Shaping a minibinder against an EthD domain

The target is an EthD domain-containing protein from Sphingomonadaceae, possibly one domain of a longer chain: MTVTVITLLKRRQGMSPQDFRAYYEGNHRKIGEAVLSGYATRYVRRYLTPMDGIDEPFDFDVVMEIDFPDEPTRDACFAALGDPQTLAMIVEDEEKLFDRSRIRTFTVTESASVMAR

The starting design is a minibinder of 70 residues: MDEFLKSALEEILKEEGAEGFSQKTRDFLVERAKEFVKKDLPGADKATIEREVRKKLAKLVRLMSKPAKI

In silico complex, binder last:
Amino acid sequence: MTVTVITLLKRRQGMSPQDFRAYYEGNHRKIGEAVLSGYATRYVRRYLTPMDGIDEPFDFDVVMEIDFPDEPTRDACFAALGDPQTLAMIVEDEEKLFDRSRIRTFTVTESASVMAR
Amino acid sequence: MDEFLKSALEEILKEEGAEGFSQKTRDFLVERAKEFVKKDLPGADKATIEREVRKKLAKLVRLMSKPAKI
């Protein structure tokens, strides 16, 4: 049974989408991998591109997913992020790439259709 | 230095609504402020140290008051 956490993320003001992706994949992702190691089974960044080519102010840039094997593991992971050294490292780096006022995090209930071949 | 940093931190924790921070977190913040003074403010006068340390601590407390998002 997989437990999924979804986070919607917006790049900070003054950062291009290209610079944002480069920083997230080159820097912040590595922090995420280190702190999620031993807990998460999957860590995914889905970079969004508007199909109409128009960048709307209310758009998010990334749908980020973290999967865990169960709720106790998810809860233990987020509790471990409360360690002051760990927390400071993460939030100081988040400020470099995210608009932290625009971050929303959700638990997920999934309903899937079976699609015709 | 320690007593100044601890007093400044407690004022900032009250101002930011972060009085629930653990002693471990308080100790971490004091040590981070000491490192900041040593690295970024060598030779600075007392007034400069006080101003810049309070700014640094206030910012870090605000950042650490919200959950990490990764």

The site has two parts. One is a helical stretch of the target running from P84 to E95, where the nonpolar P84, L87, A88, I90 and V91 lie between D83 and the acidic trio E92, E94 and E95. Binder helices 2 and 3 rest against it. The other is a largely hydrophobic pocket, including target V35, L36 and L81, that receives I70 at the tip of the binder's tail.

Every structure and outcome here is computed, and none is measured. Each step makes one or more substitutions in the binder and is compared with the baseline, the best design up to that point.

The first step is R32Y, in helix 2, and it is predicted to strengthen binding greatly. The arginine forms a salt bridge with target E92. The tyrosine instead hydrogen bonds to E92 and lies against it, while binder L60 gains a contact with target A88. A plausible reading is that a fairly rigid ring settles this edge of the interface better than a long, flexible charged chain. Y32 enters the baseline.

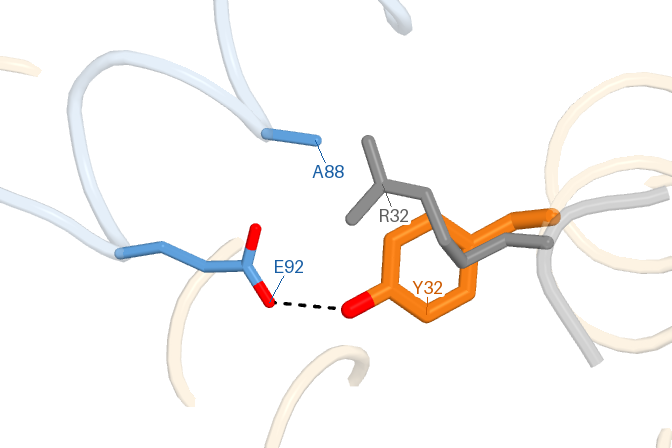
R32Y beside target A88 and E92, with the old side chain in gray, the new one in orange and target residues in blue. Here and below, any dashes link polar atoms that lie close in one sampled model; the text follows the consensus of the predictions, so the two can differ.

Next comes Y32W + M64F, whose predicted effect is strongly negative. In the baseline, binder Y32 bonds to target E92, and binder M64, in helix 3, nestles against target P84, L87 and A88. The variant cannot be placed on the target with confidence, so there are no new contacts to read. Either larger ring might crowd the interface, but the pair does not tell us which.

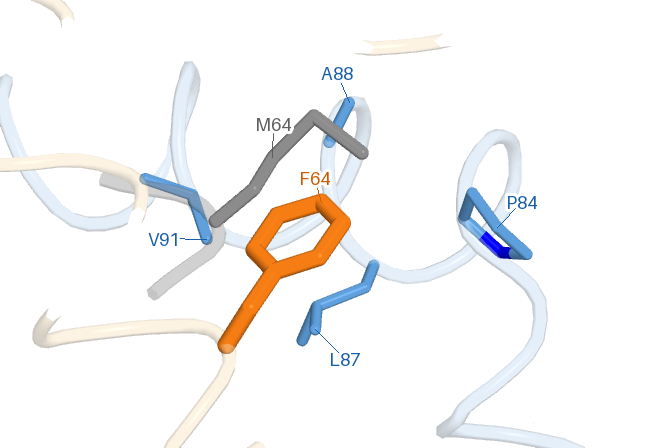
M64F with target P84, L87, A88 and V91.

For A8I + K69N the predicted effect is positive. Position 8, in helix 1, makes no lasting contact with the target as either residue. In the tail, K69 has a backbone hydrogen bond to target E94 and touches I103. N69 keeps both, adds a side-chain hydrogen bond and packing with E94, and bonds through its backbone to target H28. Its neighbor I70 gives up its own bond to H28 and trades packing on target Y43 and L81 for I66 and I90. The short amide may be reseating the tail, although an indirect contribution from I8 cannot be excluded. Both substitutions are carried forward.

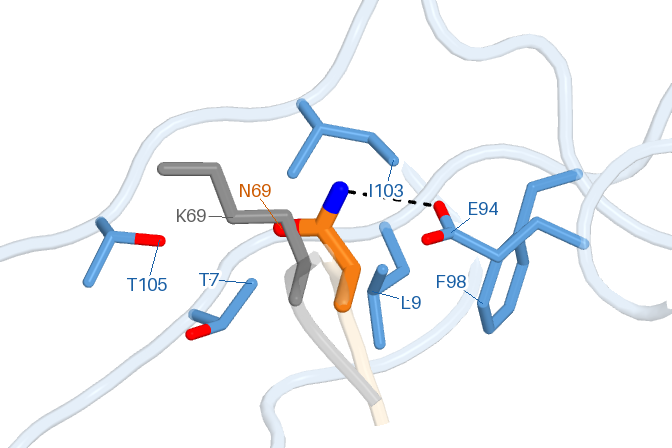
K69N among target T7, E94, F98 and I103.

N69T is predicted to weaken binding. Threonine retains only the backbone bond to target E94, losing the side-chain bond, the link to H28 and the packing on E94 and I103. It is polar like asparagine, but shorter and branched near the backbone, and probably cannot reach the same partners.

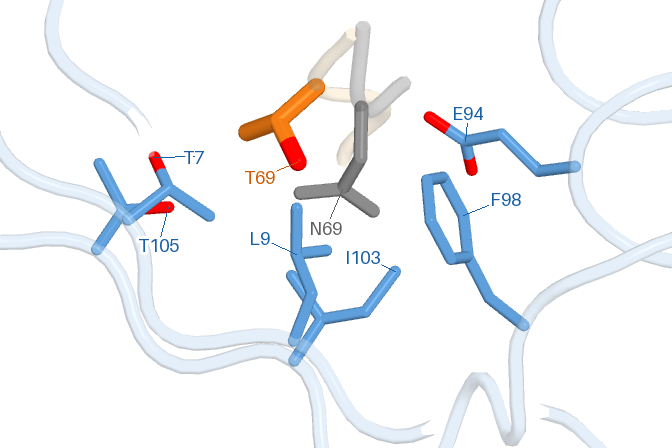
N69T with target E94, F98 and I103.

With N69M, the predicted effect is also negative. Methionine reaches target I103 and keeps the backbone bond to E94, but it has no donor for a side-chain hydrogen bond and no longer packs on E94. The bond to target H28 passes back to binder I70, which returns to its earlier seat against Y43 and L81. Length and hydrophobicity alone do not seem to replace the amide.

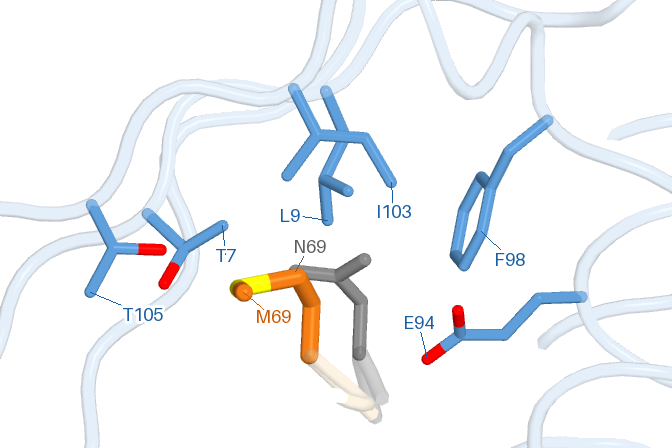
N69M near target L9, E94 and I103.

Y32F removes a single hydroxyl group and is predicted to weaken binding. The ring still lies on target E92, but the hydrogen bond is gone, and binder K56 now forms a salt bridge with that glutamate. One inference is that a ring covering a carboxylate is better tolerated when it also offers a polar partner.

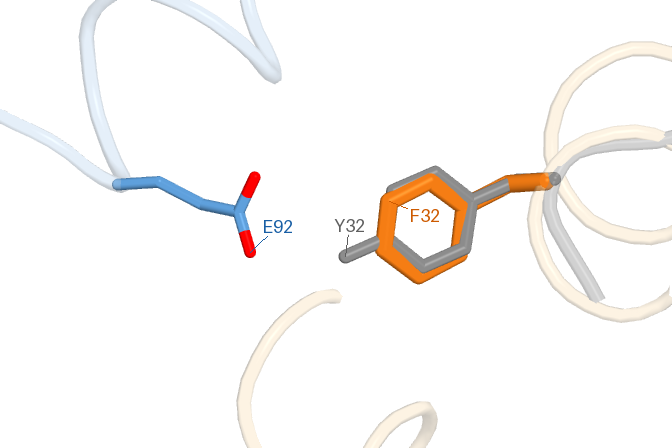
Y32F next to target E92.

N69Y leaves predicted binding about unchanged, so the baseline keeps its asparagine. Tyrosine preserves the backbone bond to target E94 and the packing on E94 and I103. It loses the side-chain bond to E94 and the bond to H28, and binder I70 again takes its earlier seat. Those two bonds are therefore dispensable in at least one setting, perhaps because a broad ring compensates with surface contact.

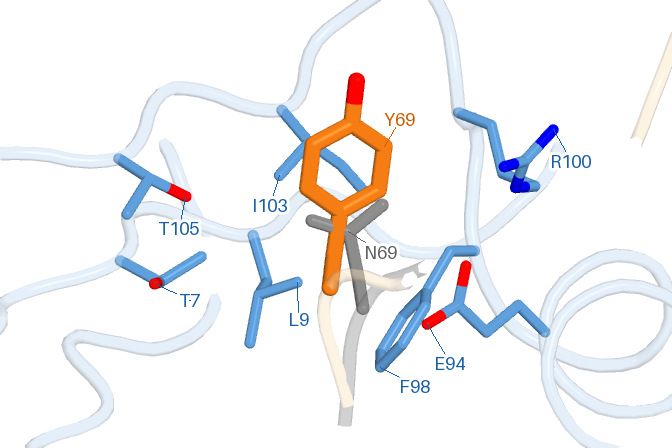
N69Y with target E94, F98, R100 and I103.

For N69H, the predicted effect is negative. Histidine gives up the same two hydrogen bonds and keeps the same contacts with target E94 and I103 as tyrosine does. Its smaller ring may compensate less, but the contacts at this position do not separate the two outcomes.

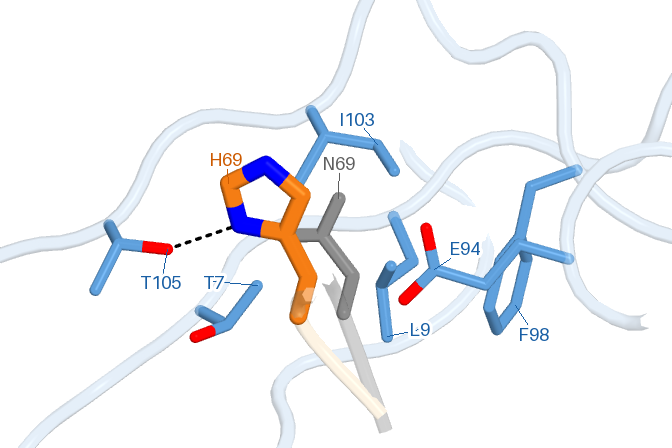
N69H beside target E94, F98 and I103.

The pair K24R + N69L is predicted to weaken binding sharply. In helix 2, R24 reproduces the lysine's salt bridge with target D83 and its contact with P84. Leucine, close to asparagine in shape but nonpolar, still packs on target E94 and I103 while losing the side-chain bond to E94 and the bond to H28. Binder I70 slips back toward Y43 and L81. Tyrosine at 69 shows the same pattern at no apparent cost, so the contacts do not account for so large a drop, and neither substitution can be singled out.

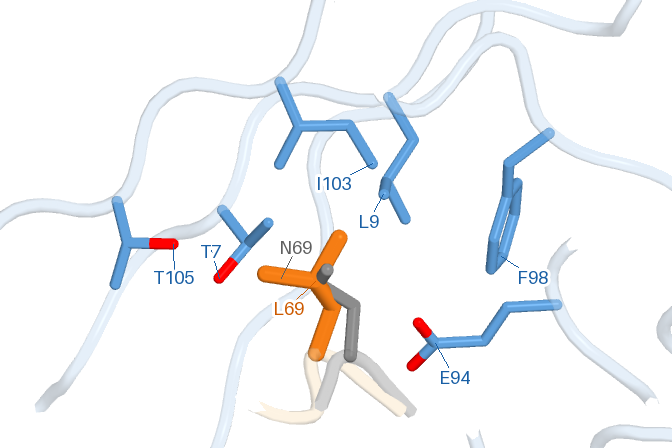
N69L among target L9, E94, F98 and I103.

Y32E has a roughly neutral predicted effect and is not adopted. The glutamate has no persistent contact with the target, so the hydrogen bond and packing on E92 both disappear, as does the contact between binder L60 and target A88. This qualifies the lesson of phenylalanine, since the bond to E92 is evidently not required. An unpartnered ring against that acid may be worse than leaving it open to water, but the contacts do not explain why glutamate matches tyrosine.

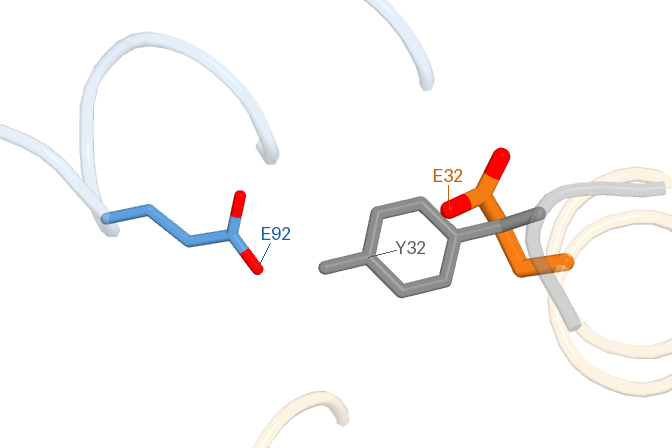
Y32E and target E92.

In helix 3, L63Y has a large negative predicted effect. Leucine fits against target V91, E92 and E95, with its backbone bonded to R100. Tyrosine keeps that bond and the contacts with V91 and E95, but leaves E92 and leans on R100. The long, flat ring probably fits poorly in a space that suits a compact aliphatic group.

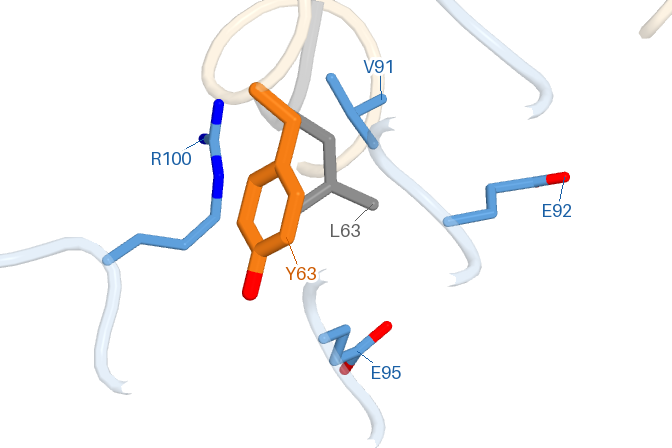
L63Y with target V91, E92, E95 and R100.

F28Q + L60V is predicted to weaken binding severely. In the baseline, binder F28 covers target P84, Q85 and A88, and L60 touches A88 and E92. The variant yields no reliable bound arrangement. Both substitutions remove nonpolar bulk around A88, a likely cause, though this step cannot divide the loss between them.

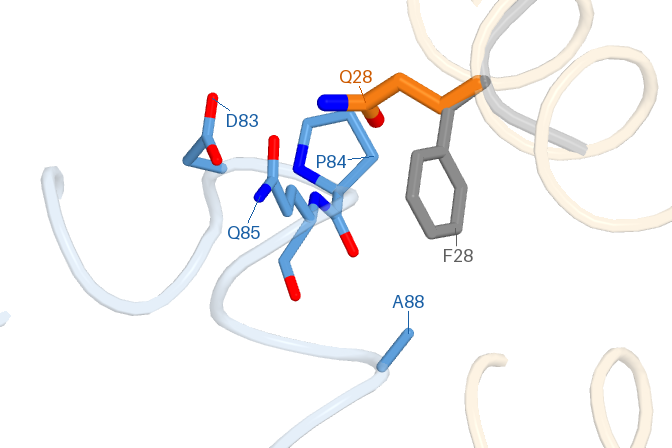
F28Q with target D83, P84, Q85 and A88, the variant laid onto the earlier design's pose.

K24E reverses a charge, yet predicted binding stays about level and the baseline stands. The salt bridge with target D83 gives way to two acids close together, while the contact with P84 survives. The bridge seems to contribute little, as is common for ion pairs that water can screen.

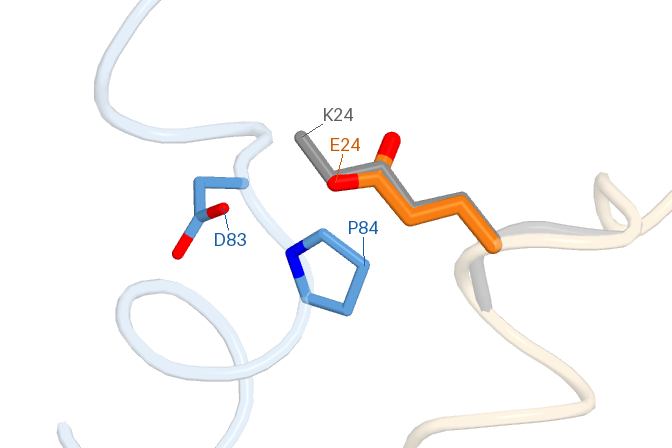
K24E beside target D83 and P84.

At the tip of the tail, I70W is predicted to weaken binding greatly. In the baseline, isoleucine packs on target G32, V35, L36, I66 and I90, with backbone bonds to target Y24 and Y43. Tryptophan reaches further, to C77, F78 and L81, but loses G32 and the bond to Y43. The damage spreads: binder A68 leaves target I90, and N69 loses its bond to H28 and its side-chain bond to E94. The large ring appears to enter the pocket at the cost of displacing the tail, so touching more residues need not help.

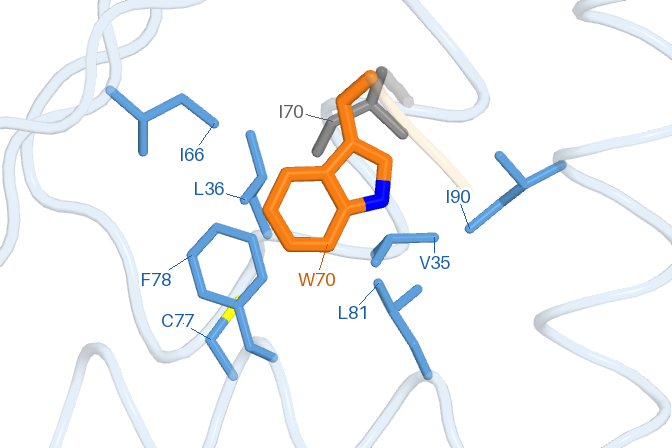
I70W among target V35, L36, I66, C77, F78, L81 and I90.

For F28N alone, the predicted effect is strongly negative. The phenylalanine's packing on target P84, Q85 and A88 has no counterpart to inspect, because the variant finds no dependable placement. This substitution isolates position 28 and suggests that a small amide cannot stand in for a ring over this mostly nonpolar patch.

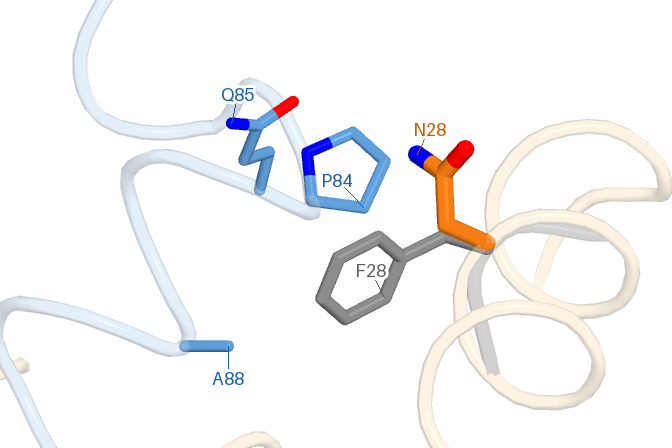
F28N with target P84, Q85 and A88, the variant overlaid on the earlier design's pose.

K56R + L63R, both in helix 3, is predicted to weaken binding. K56 only grazes target E92, and R56 makes no consistent contact. R63 keeps target V91, E95 and the backbone bond to R100, but loses E92 and forms no salt bridge despite the nearby acids. The loss of E92 echoes tyrosine at 63, although position 56 may share responsibility.

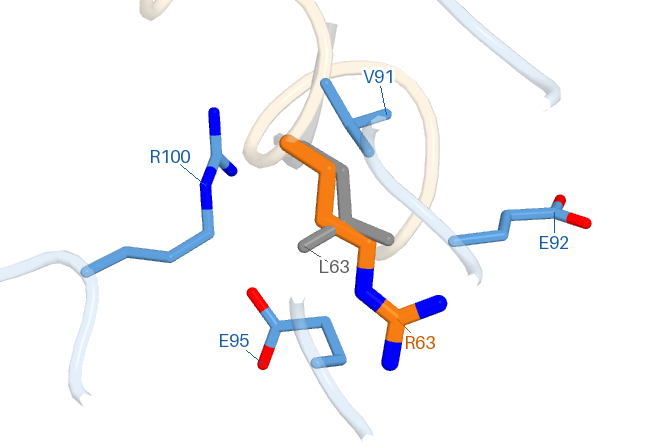
L63R near target V91, E92, E95 and R100.

L60I has a positive predicted effect and joins the baseline. Both isomers pack on target A88 and E92, so the contacts do not explain the gain. Moving the branch closer to the backbone may simply give a snugger fit against the target helix.

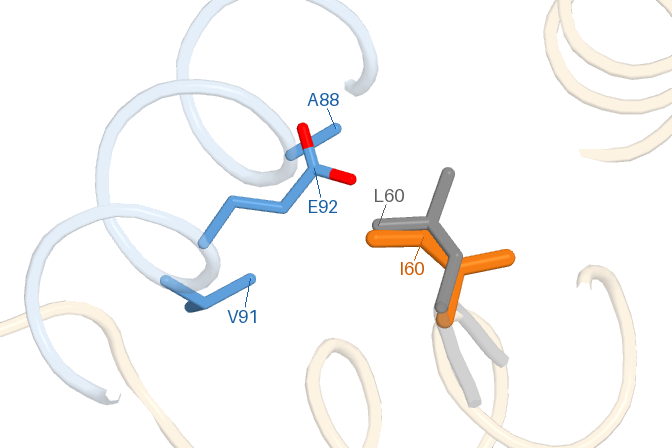
L60I with target A88, V91 and E92.

T25Q + L63M is predicted to weaken binding by a wide margin. Binder T25 ordinarily touches target P84, and L63 sits against V91, E92 and E95, but this variant has no trustworthy pose. Each substitution replaces a branched side chain with a longer, more flexible one, and either could disturb a close fit.

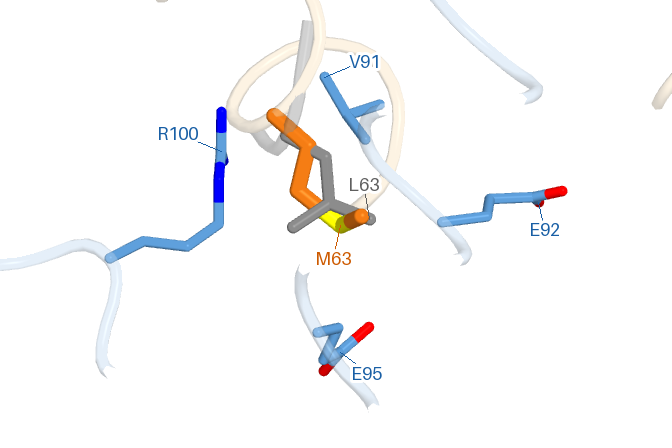
L63M beside target V91, E92, E95 and R100.

With F28Y + A68R, the predicted effect is large and negative. Again the binder cannot be placed confidently. The pair adds a hydroxyl to the ring that covers target P84, Q85 and A88, and puts a long charged chain where alanine rests on target I90. Either might be hard to accommodate, and their effects cannot be separated.

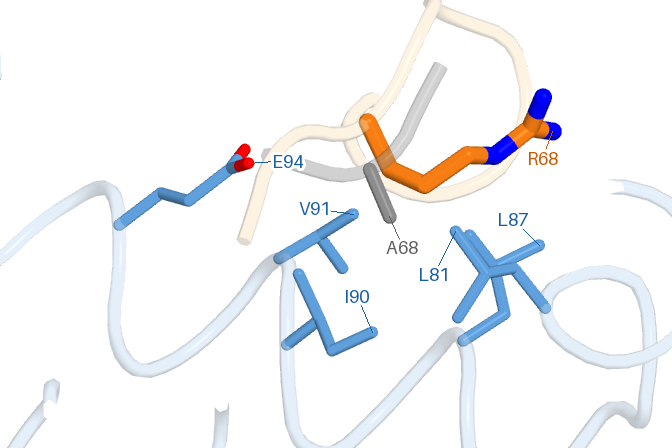
A68R with target L81, L87, I90, V91 and E94.

The best design overall carries A8I + R32Y + L60I + K69N. It has a confidently modelled interface and is predicted to bind far better than the start.

Its sequence is: MDEFLKSILEEILKEEGAEGFSQKTRDFLVEYAKEFVKKDLPGADKATIEREVRKKLAKIVRLMSKPANI

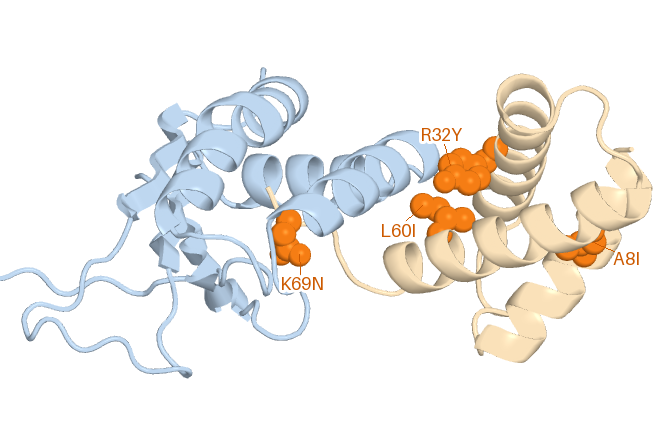
The whole final complex, with the target in pale blue, the binder in pale orange and the side chains that differ from the start as orange spheres.

For this target, the predictions favor closely fitted nonpolar side chains along the helix from P84 to E95. On the binder, that means phenylalanine at 28 over target P84 and A88, isoleucine at 60 against A88 and E92, and leucine at 63 against V91, E92 and E95. Binder T25, M64 and A68 complete this surface, though they are varied only in pairs. At 32, tyrosine is favored over arginine and phenylalanine, with glutamate about equal to it.

In the tail, the predictions favor asparagine at 69, bonded to target E94 and H28, with tyrosine a comparable alternative, and isoleucine at 70 in the pocket by target V35 and L36. They argue against bulky rings at 63 and 70, a small polar residue at 28, and threonine, methionine or histidine at 69. They also give little reason to pursue salt bridges with target D83 or E92, since shape seems to matter more here than matching charges.